# Shaping a minibinder against LEUNIG

A tryptophan, one residue from the end of the target chain, marks this binding site on the seed-plant transcriptional corepressor LEUNIG. The site is built mostly of β-strands, and the starting 66-residue minibinder meets it with a helix, a strand and adjoining loops. All structures and binding outcomes here are computed, not measured.

Target sequence: MQGHAKDIQSVCWDSAGDYLASVSEDAVRIWSFTSGQDGEFVNELNCSGNKFQTCVFHPAHPSLLVIGCYESLELWDIREKNAMTFNNAHDGLIAALAASSATGKVASVSHDRLVKLWK

Starting binder: PRDFFDEYEDKDDDETEELSKEDLDLVRRVLSKADKNGDIRIEVKAKLPNVNFPGSPLEVYVIRLN

This is the structural model for those sequences.
């Protein structure tokens, strides 16, 4: 929550509980809790287009954050400076993301009336 | 390519049988996160071809909502 210039819209933990991602419209910030209770800033991804909405960590790729951004997905390895954009992931606003360690998949649901399961 | 149903065994259009229980669980969770007012209903009608996710071969399964 600290460190954001805008209100935080969403947060998510990696599956191990080591990293927290916090999402605001203009940035996603990563905080590490591996060295104690206080989060230590690790990295951030700034908005380069449409505003960020939500995120989940990919359950099969520990450092990979999947970020919902209007109709696109941003795929960000949190150790890197930039994300990769998967344009036109849906034909409507992405309403939510969820992850499943049991299946190794990420789900996205959109106003285009589709759910997509990404593995 | 569309949702369809050229086949059907008998009872109903059981497209959900091709999703595992764990996959259906994931679908329910994402819908729950999106459906704050109960406006979205699940209705499985079709599957689409896989689409690769960057960095690894990924599969995309598509579930049509009502």
């Amino acid at each position: 929550m600290q460190g954001h210039a805008k209100d935080i819209q969403s947060v998510c933990w990696d599956s191990a509980g080591d990293y927290l991602a916090s999402v605001s419209e203009d940035a996603v910030r990563i905080w590490s809790f591996t060295s104690g209770q206080d989060g230590e800033f690790v990295n951030e991804l700034n908005c380069s287009g449409n505003k960020f909405q939500t995120c989940v960590f990919h359950p099969a790729h520990p450092s990979l954050l999947v970020i919902g951004c209007y109709e696109s997905l941003e795929l960000w390895d949190i150790r890197e400076k930039n994300a990769m954009t998967f344009n036109n992931a849906h034909d409507g606003l992405i309403a939510a993301l969820a992850a499943s360690s049991a299946t190794g998949k990420v789900a996205s649901v959109s106003h285009d009336r589709l759910v997509k399961l990404w593995k | 390519p569309r949702d369809f149903f050229d086949e059907y065994e008998d009872k109903d259009d059981d497209e959900t049988e091709e999703l595992s229980k764990e996959d259906l669980d994931l679908v329910r969770r994402v819908l729950s996160k999106a459906d704050k007012n109960g406006d979205i209903r699940i209705e499985v009608k079709a599957k689409l071809p896989n689409v690769n996710f960057p960095g690894s071969p990924l599969e995309v399964y598509v579930i049509r909502l009502n």

Every replacement is made in the binder. Each design is built on and compared with the current lead, initially the starting binder.

## Asp23Tyr/Leu26Phe/Val30Gln/Tyr61Val

This variant's predicted grip is far looser, and no reliable complex emerges. In the lead, Asp23 forms a salt bridge with target Lys105, while Leu26 and Val30 lie against an alanine-rich surface including target Ala98 and Ala107. Losing the charge, enlarging the leucine and making the valine polar could each hurt. Tyr61 bonds through its backbone, which valine could also do.

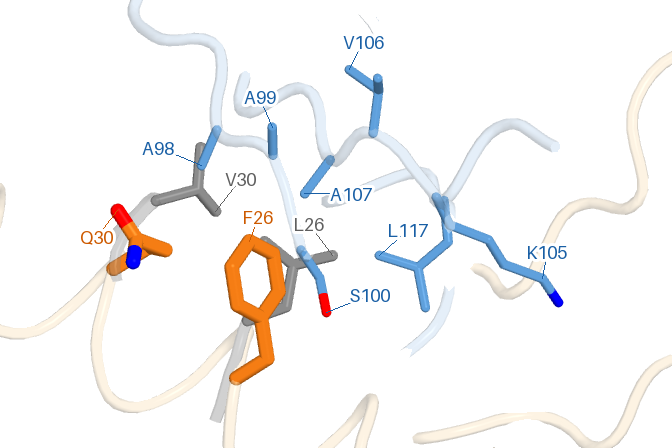
Leu26Phe and Val30Gln near target Ala98, Lys105 and Ala107, with old side chains gray, new ones orange and target residues blue. The close-ups each come from a single predicted structure, whose polar contacts are dashed; the text goes by what most predictions agree on, which may be fewer bonds.

## Glu22Asp/Asn66Arg

With these replacements, predicted binding stays put. The shorter Asp22 keeps contact with target Ala102 but loses Thr103, and Arg66 gives up a hydrogen bond to target Arg113. Both lost contacts appear dispensable.

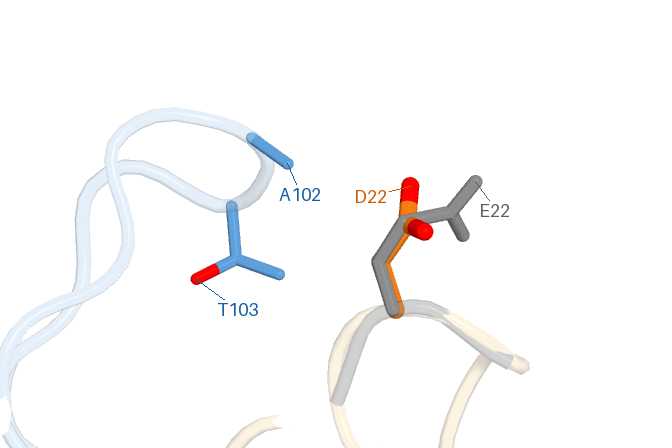
Glu22Asp beside target Ala102 and Thr103.

## Asp23Tyr/Leu58Phe/Arg64His/Asn66Asp

The prediction classes this set as affinity-reducing, with no dependable binding mode. Tyrosine again removes the charge that pairs with target Lys105. However, the lead's contacts from Leu58 to target Lys119, and from Arg64 and Asn66 to target Leu114 and Arg113, are also at stake.

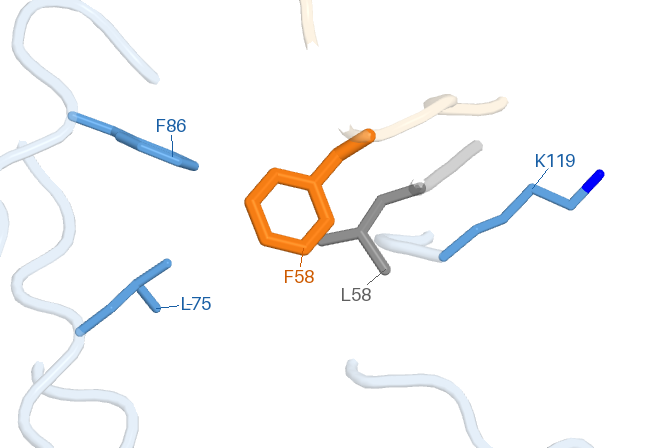
Leu58Phe with target Leu75, Phe86 and Lys119.

## Asp23Val/Leu26Met/Val27Phe/Asn66Asp

The likely reading is a large loss in predicted affinity, and the binder's placement is uncertain. Valine cannot make the salt bridge, methionine reshapes a closely packed position, and phenylalanine may crowd target Val115 and Leu117, where Val27 rests. Their effects cannot be separated from each other or from Asn66Asp.

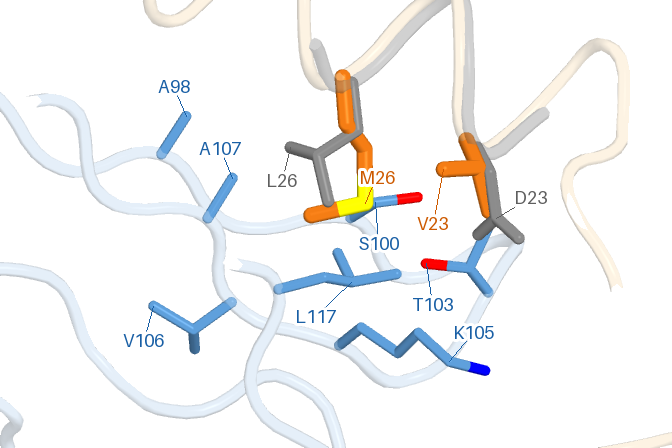
Leu26Met and Asp23Val near target Ala98, Lys105 and Leu117.

## Asp23Glu/Asp35Gly/Lys36Leu/Gly38Leu

In the modelled complex, this combination enhances affinity. Glu23, one methylene longer than aspartate, preserves the salt bridge to target Lys105 and the contact with Leu117, and also reaches Thr103. In the binder's loop, Leu36 now grazes target Val109, while positions 35 and 38 still make no lasting contact. Longer reach with the same charge may help, but the loop could contribute too. This design becomes the current lead, carrying all four replacements forward.

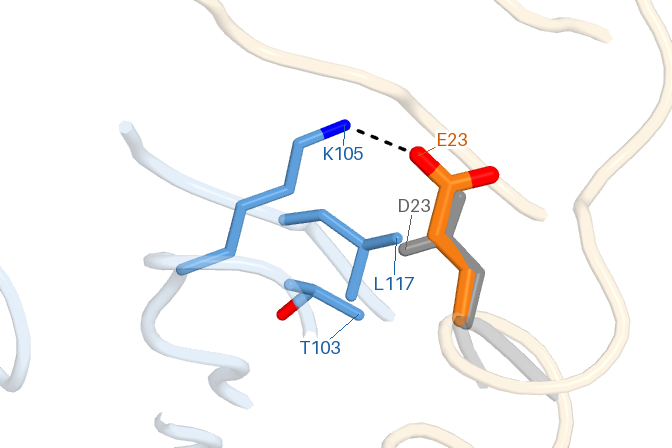
Asp23Glu with target Thr103, Lys105 and Leu117.

## Leu58Ile/Tyr61Met

The predicted grip is no tighter or looser than before. Ile58 keeps leucine's contact with target Trp118 and adds Lys119. Met61, like tyrosine, touches target Leu117 and bonds to its backbone, an interaction that needs no aromatic ring.

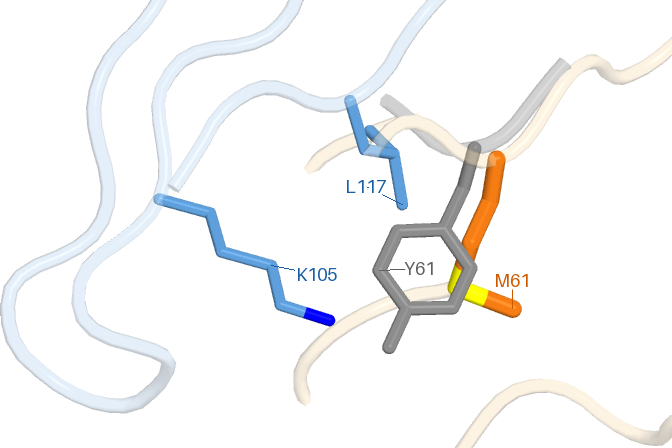
Tyr61Met beside target Lys105 and Leu117.

## Leu19Ile/Leu26Tyr/Arg29Tyr/Lys33Met

Making these replacements sends predicted binding sharply down and leaves no credible complex. In the lead, Arg29 and Lys33 donate hydrogen bonds to the backbone of target Ala99 and Leu97. Methionine's side chain cannot do this, and tyrosine has a different geometry. Tyr26 may also be too bulky for leucine's place, whereas position 19 only brushed target Leu117.

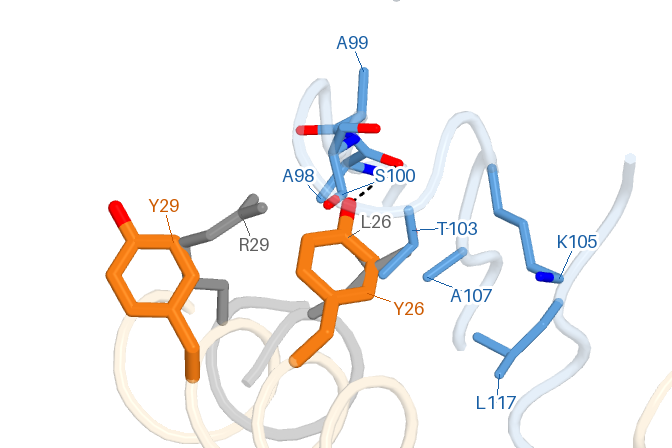
Leu26Tyr and Arg29Tyr near target Ala98, Ala99 and Ala107.

## Val51Leu/Tyr61Met

This pair is classed as neutral for predicted affinity. Leu51 reaches target Phe86, which valine did not steadily touch, and Met61 retains tyrosine's contacts. An added hydrophobic contact does not guarantee a gain.

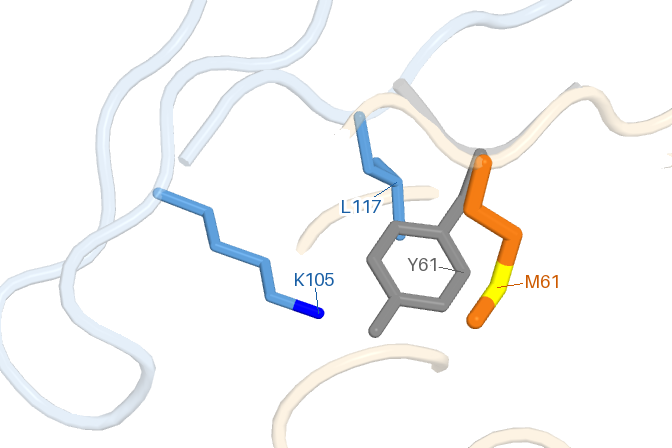
Tyr61Met with target Lys105 and Leu117.

## Glu59Gln/Arg64Glu

The models suggest no real difference in affinity. Gln59 loses the backbone hydrogen bond to target Lys119 and only skims nearby residues. Glu64 trades arginine's packing on target Leu114 for glancing contacts, forming no salt bridge with Arg113. Neither position seems to demand a particular charge.

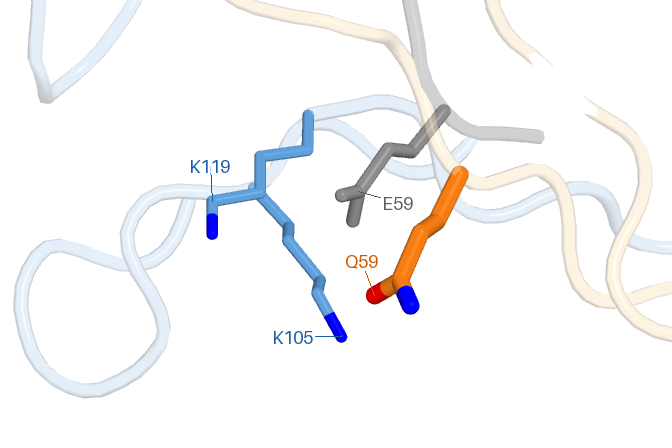
Glu59Gln near target Lys105 and Lys119.

## Glu22His/Tyr61Leu

For the modelled complex, this is an affinity-neutral change. His22 rests on target Ala102 as glutamate did, and Leu61 keeps both the backbone bond and the packing with target Leu117.

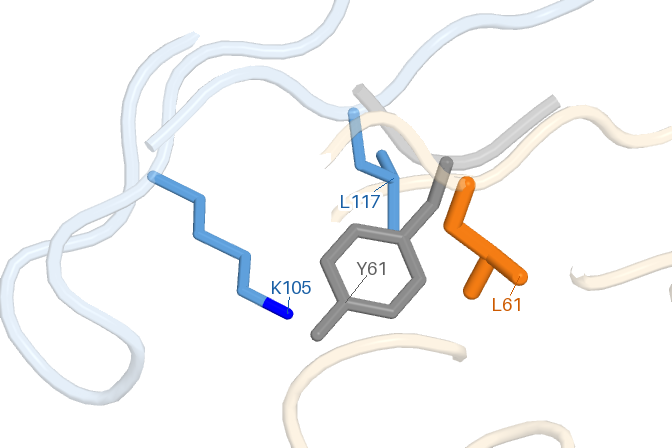
Tyr61Leu beside target Lys105 and Leu117.

## Leu19Tyr/Arg64Ile

This variant is predicted to hold the target about as tightly as the lead. Tyr19 makes fuller contact with target Leu117, while binder Ile63 stops packing against that residue, so the shifts may offset each other. Ile64 takes over arginine's contact with target Leu114.

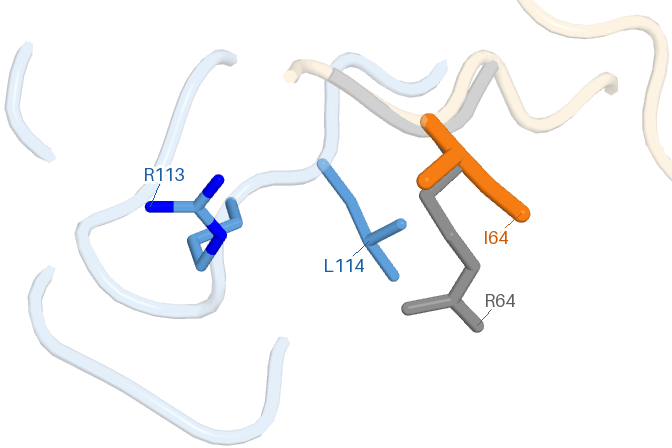
Arg64Ile with target Arg113 and Leu114.

## Val27Ile/Ile42Lys

With this pair, predicted binding rises greatly. Ile27 meets the same target residues as valine, Val115 and Leu117, and its extra carbon may fill that hydrophobic space better. Position 42 has no steady target contact before or after, so lysine could act through the binder's fold.

Elsewhere, binder Leu38, Phe53 and Leu65 gain packing on target Arg113, Phe86 and Leu114, respectively. Binder Leu26 and Tyr61 lose packing on target Leu117, and Val30 on target Ser108. The interface seems to resettle, and neither replacement can take sole credit. Both carry forward into the new lead.

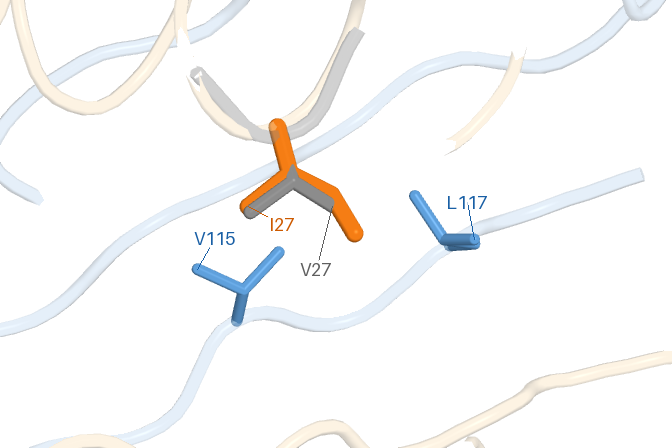
Val27Ile against target Val115 and Leu117.

## Ser56Lys/Tyr61Met

The predicted grip becomes much looser. Lys56, unlike serine, grazes target His61, while Met61 keeps the backbone bond and adds packing on target Leu117. Binder Leu38 and Phe53 lose their contacts with target Arg113 and Phe86. Methionine was tolerated in the previous lead, so either the lysine or the changed background may be responsible.

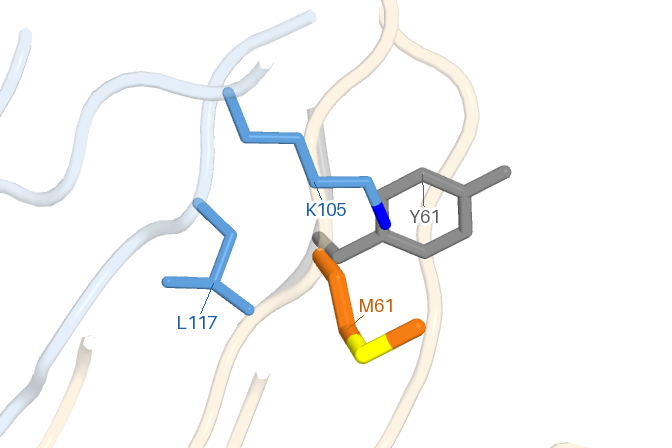
Tyr61Met near target Lys105 and Leu117.

## Leu31Ala/Leu36Phe/Tyr61Arg/Ile63Lys

These replacements lower predicted binding steeply. Arg61 and Lys63 lose the backbone bonds to target Leu117 and Val115, and Ile63's packing on both disappears, as does binder Glu59's bond to target Lys119. Placing positive charges against this hydrophobic, lysine-flanked surface plausibly unzips the paired strands. Meanwhile, Ala31 loses leucine's light contacts, and position 36 moves from target Ala95 to Val109 and His111.

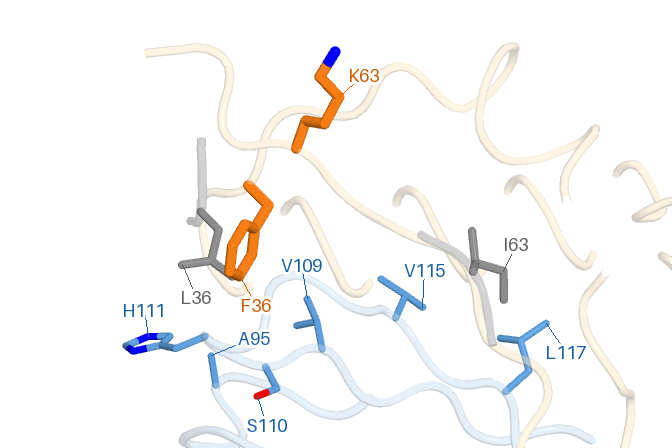
Leu36Phe and Ile63Lys near target Ala95, Val109, His111, Val115 and Leu117.

## Leu26Val/Arg29Glu/Leu58Glu/Arg64Gln

The predicted classification is strongly affinity-reducing. The smaller Val26 no longer reaches target Lys105, and Glu29 touches target Ala98 but cannot donate arginine's hydrogen bond to Ala99. Glu58 exchanges packing on target Trp118 for a salt bridge with Lys119, and Gln64 rests on target Leu114. The new ion pair apparently cannot repay the losses.

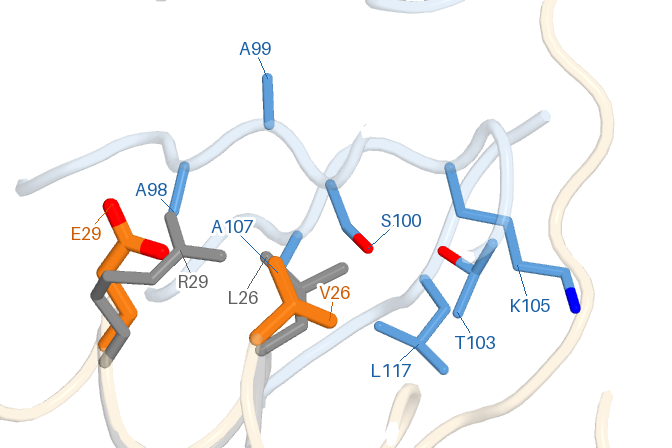
Leu26Val and Arg29Glu near target Ala98, Ala99 and Lys105.

## Tyr61Met/Val62Ile

The models point to a large loss in affinity. Met61 keeps its backbone bond and gains packing on target Leu117, while Ile62 meets target Leu114 and Lys116 just as valine did. These local contacts do not explain the drop. Binder Phe53 again leaves target Phe86, and both Met61 variants of this lead fare badly, hinting that tyrosine matters in this background.

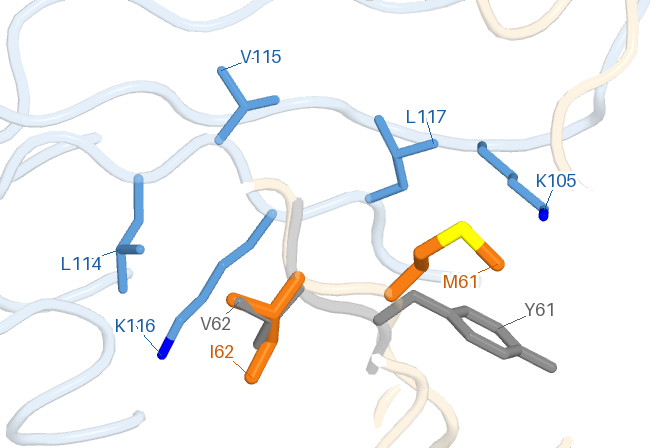
Tyr61Met and Val62Ile with target Leu114, Lys116 and Leu117.

## What the target wants

The best design overall is Asp23Glu/Val27Ile/Asp35Gly/Lys36Leu/Gly38Leu/Ile42Lys. It has a confidently modelled interface and is predicted to bind far better than the starting binder.

Final binder: PRDFFDEYEDKDDDETEELSKEELDLIRRVLSKAGLNLDIRKEVKAKLPNVNFPGSPLEVYVIRLN

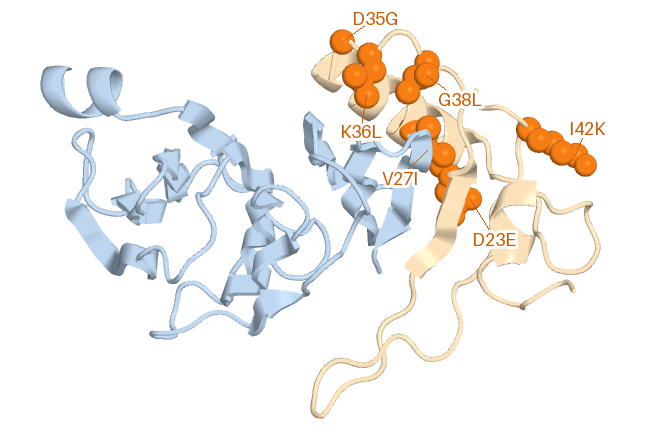
The final complex, with the target pale blue, the binder pale orange and side chains that differ from the start as orange spheres.

On the binder's helix, the predictions favor an acid at 23 facing target Lys105, and aliphatic side chains at 26, 27 and 30 covering the target's alanines, Val115 and Leu117. Leu26 appears closely fitted, since every design replacing it does far worse, though none replaces it alone. Arg29 and Lys33 supply hydrogen-bond donors for the target backbone.

Along the binder's strand, the predictions favor intact backbone pairing through 61, 63 and 65, with hydrophobic side chains from 60 to 65 meeting target Leu114 through Trp118. The exception is 64, which, like 22, accepts varied chemistry. Tyrosine is the safer choice at 61. Binder Phe53 and Leu58 add nonpolar contacts with target Phe86 and Trp118.

The features to avoid, all inferred from combined replacements, are an uncharged residue at 23, aromatic bulk at 26 or 27, a polar residue at 30, loss of the donors at 29 and 33, and positive charges at 61 and 63.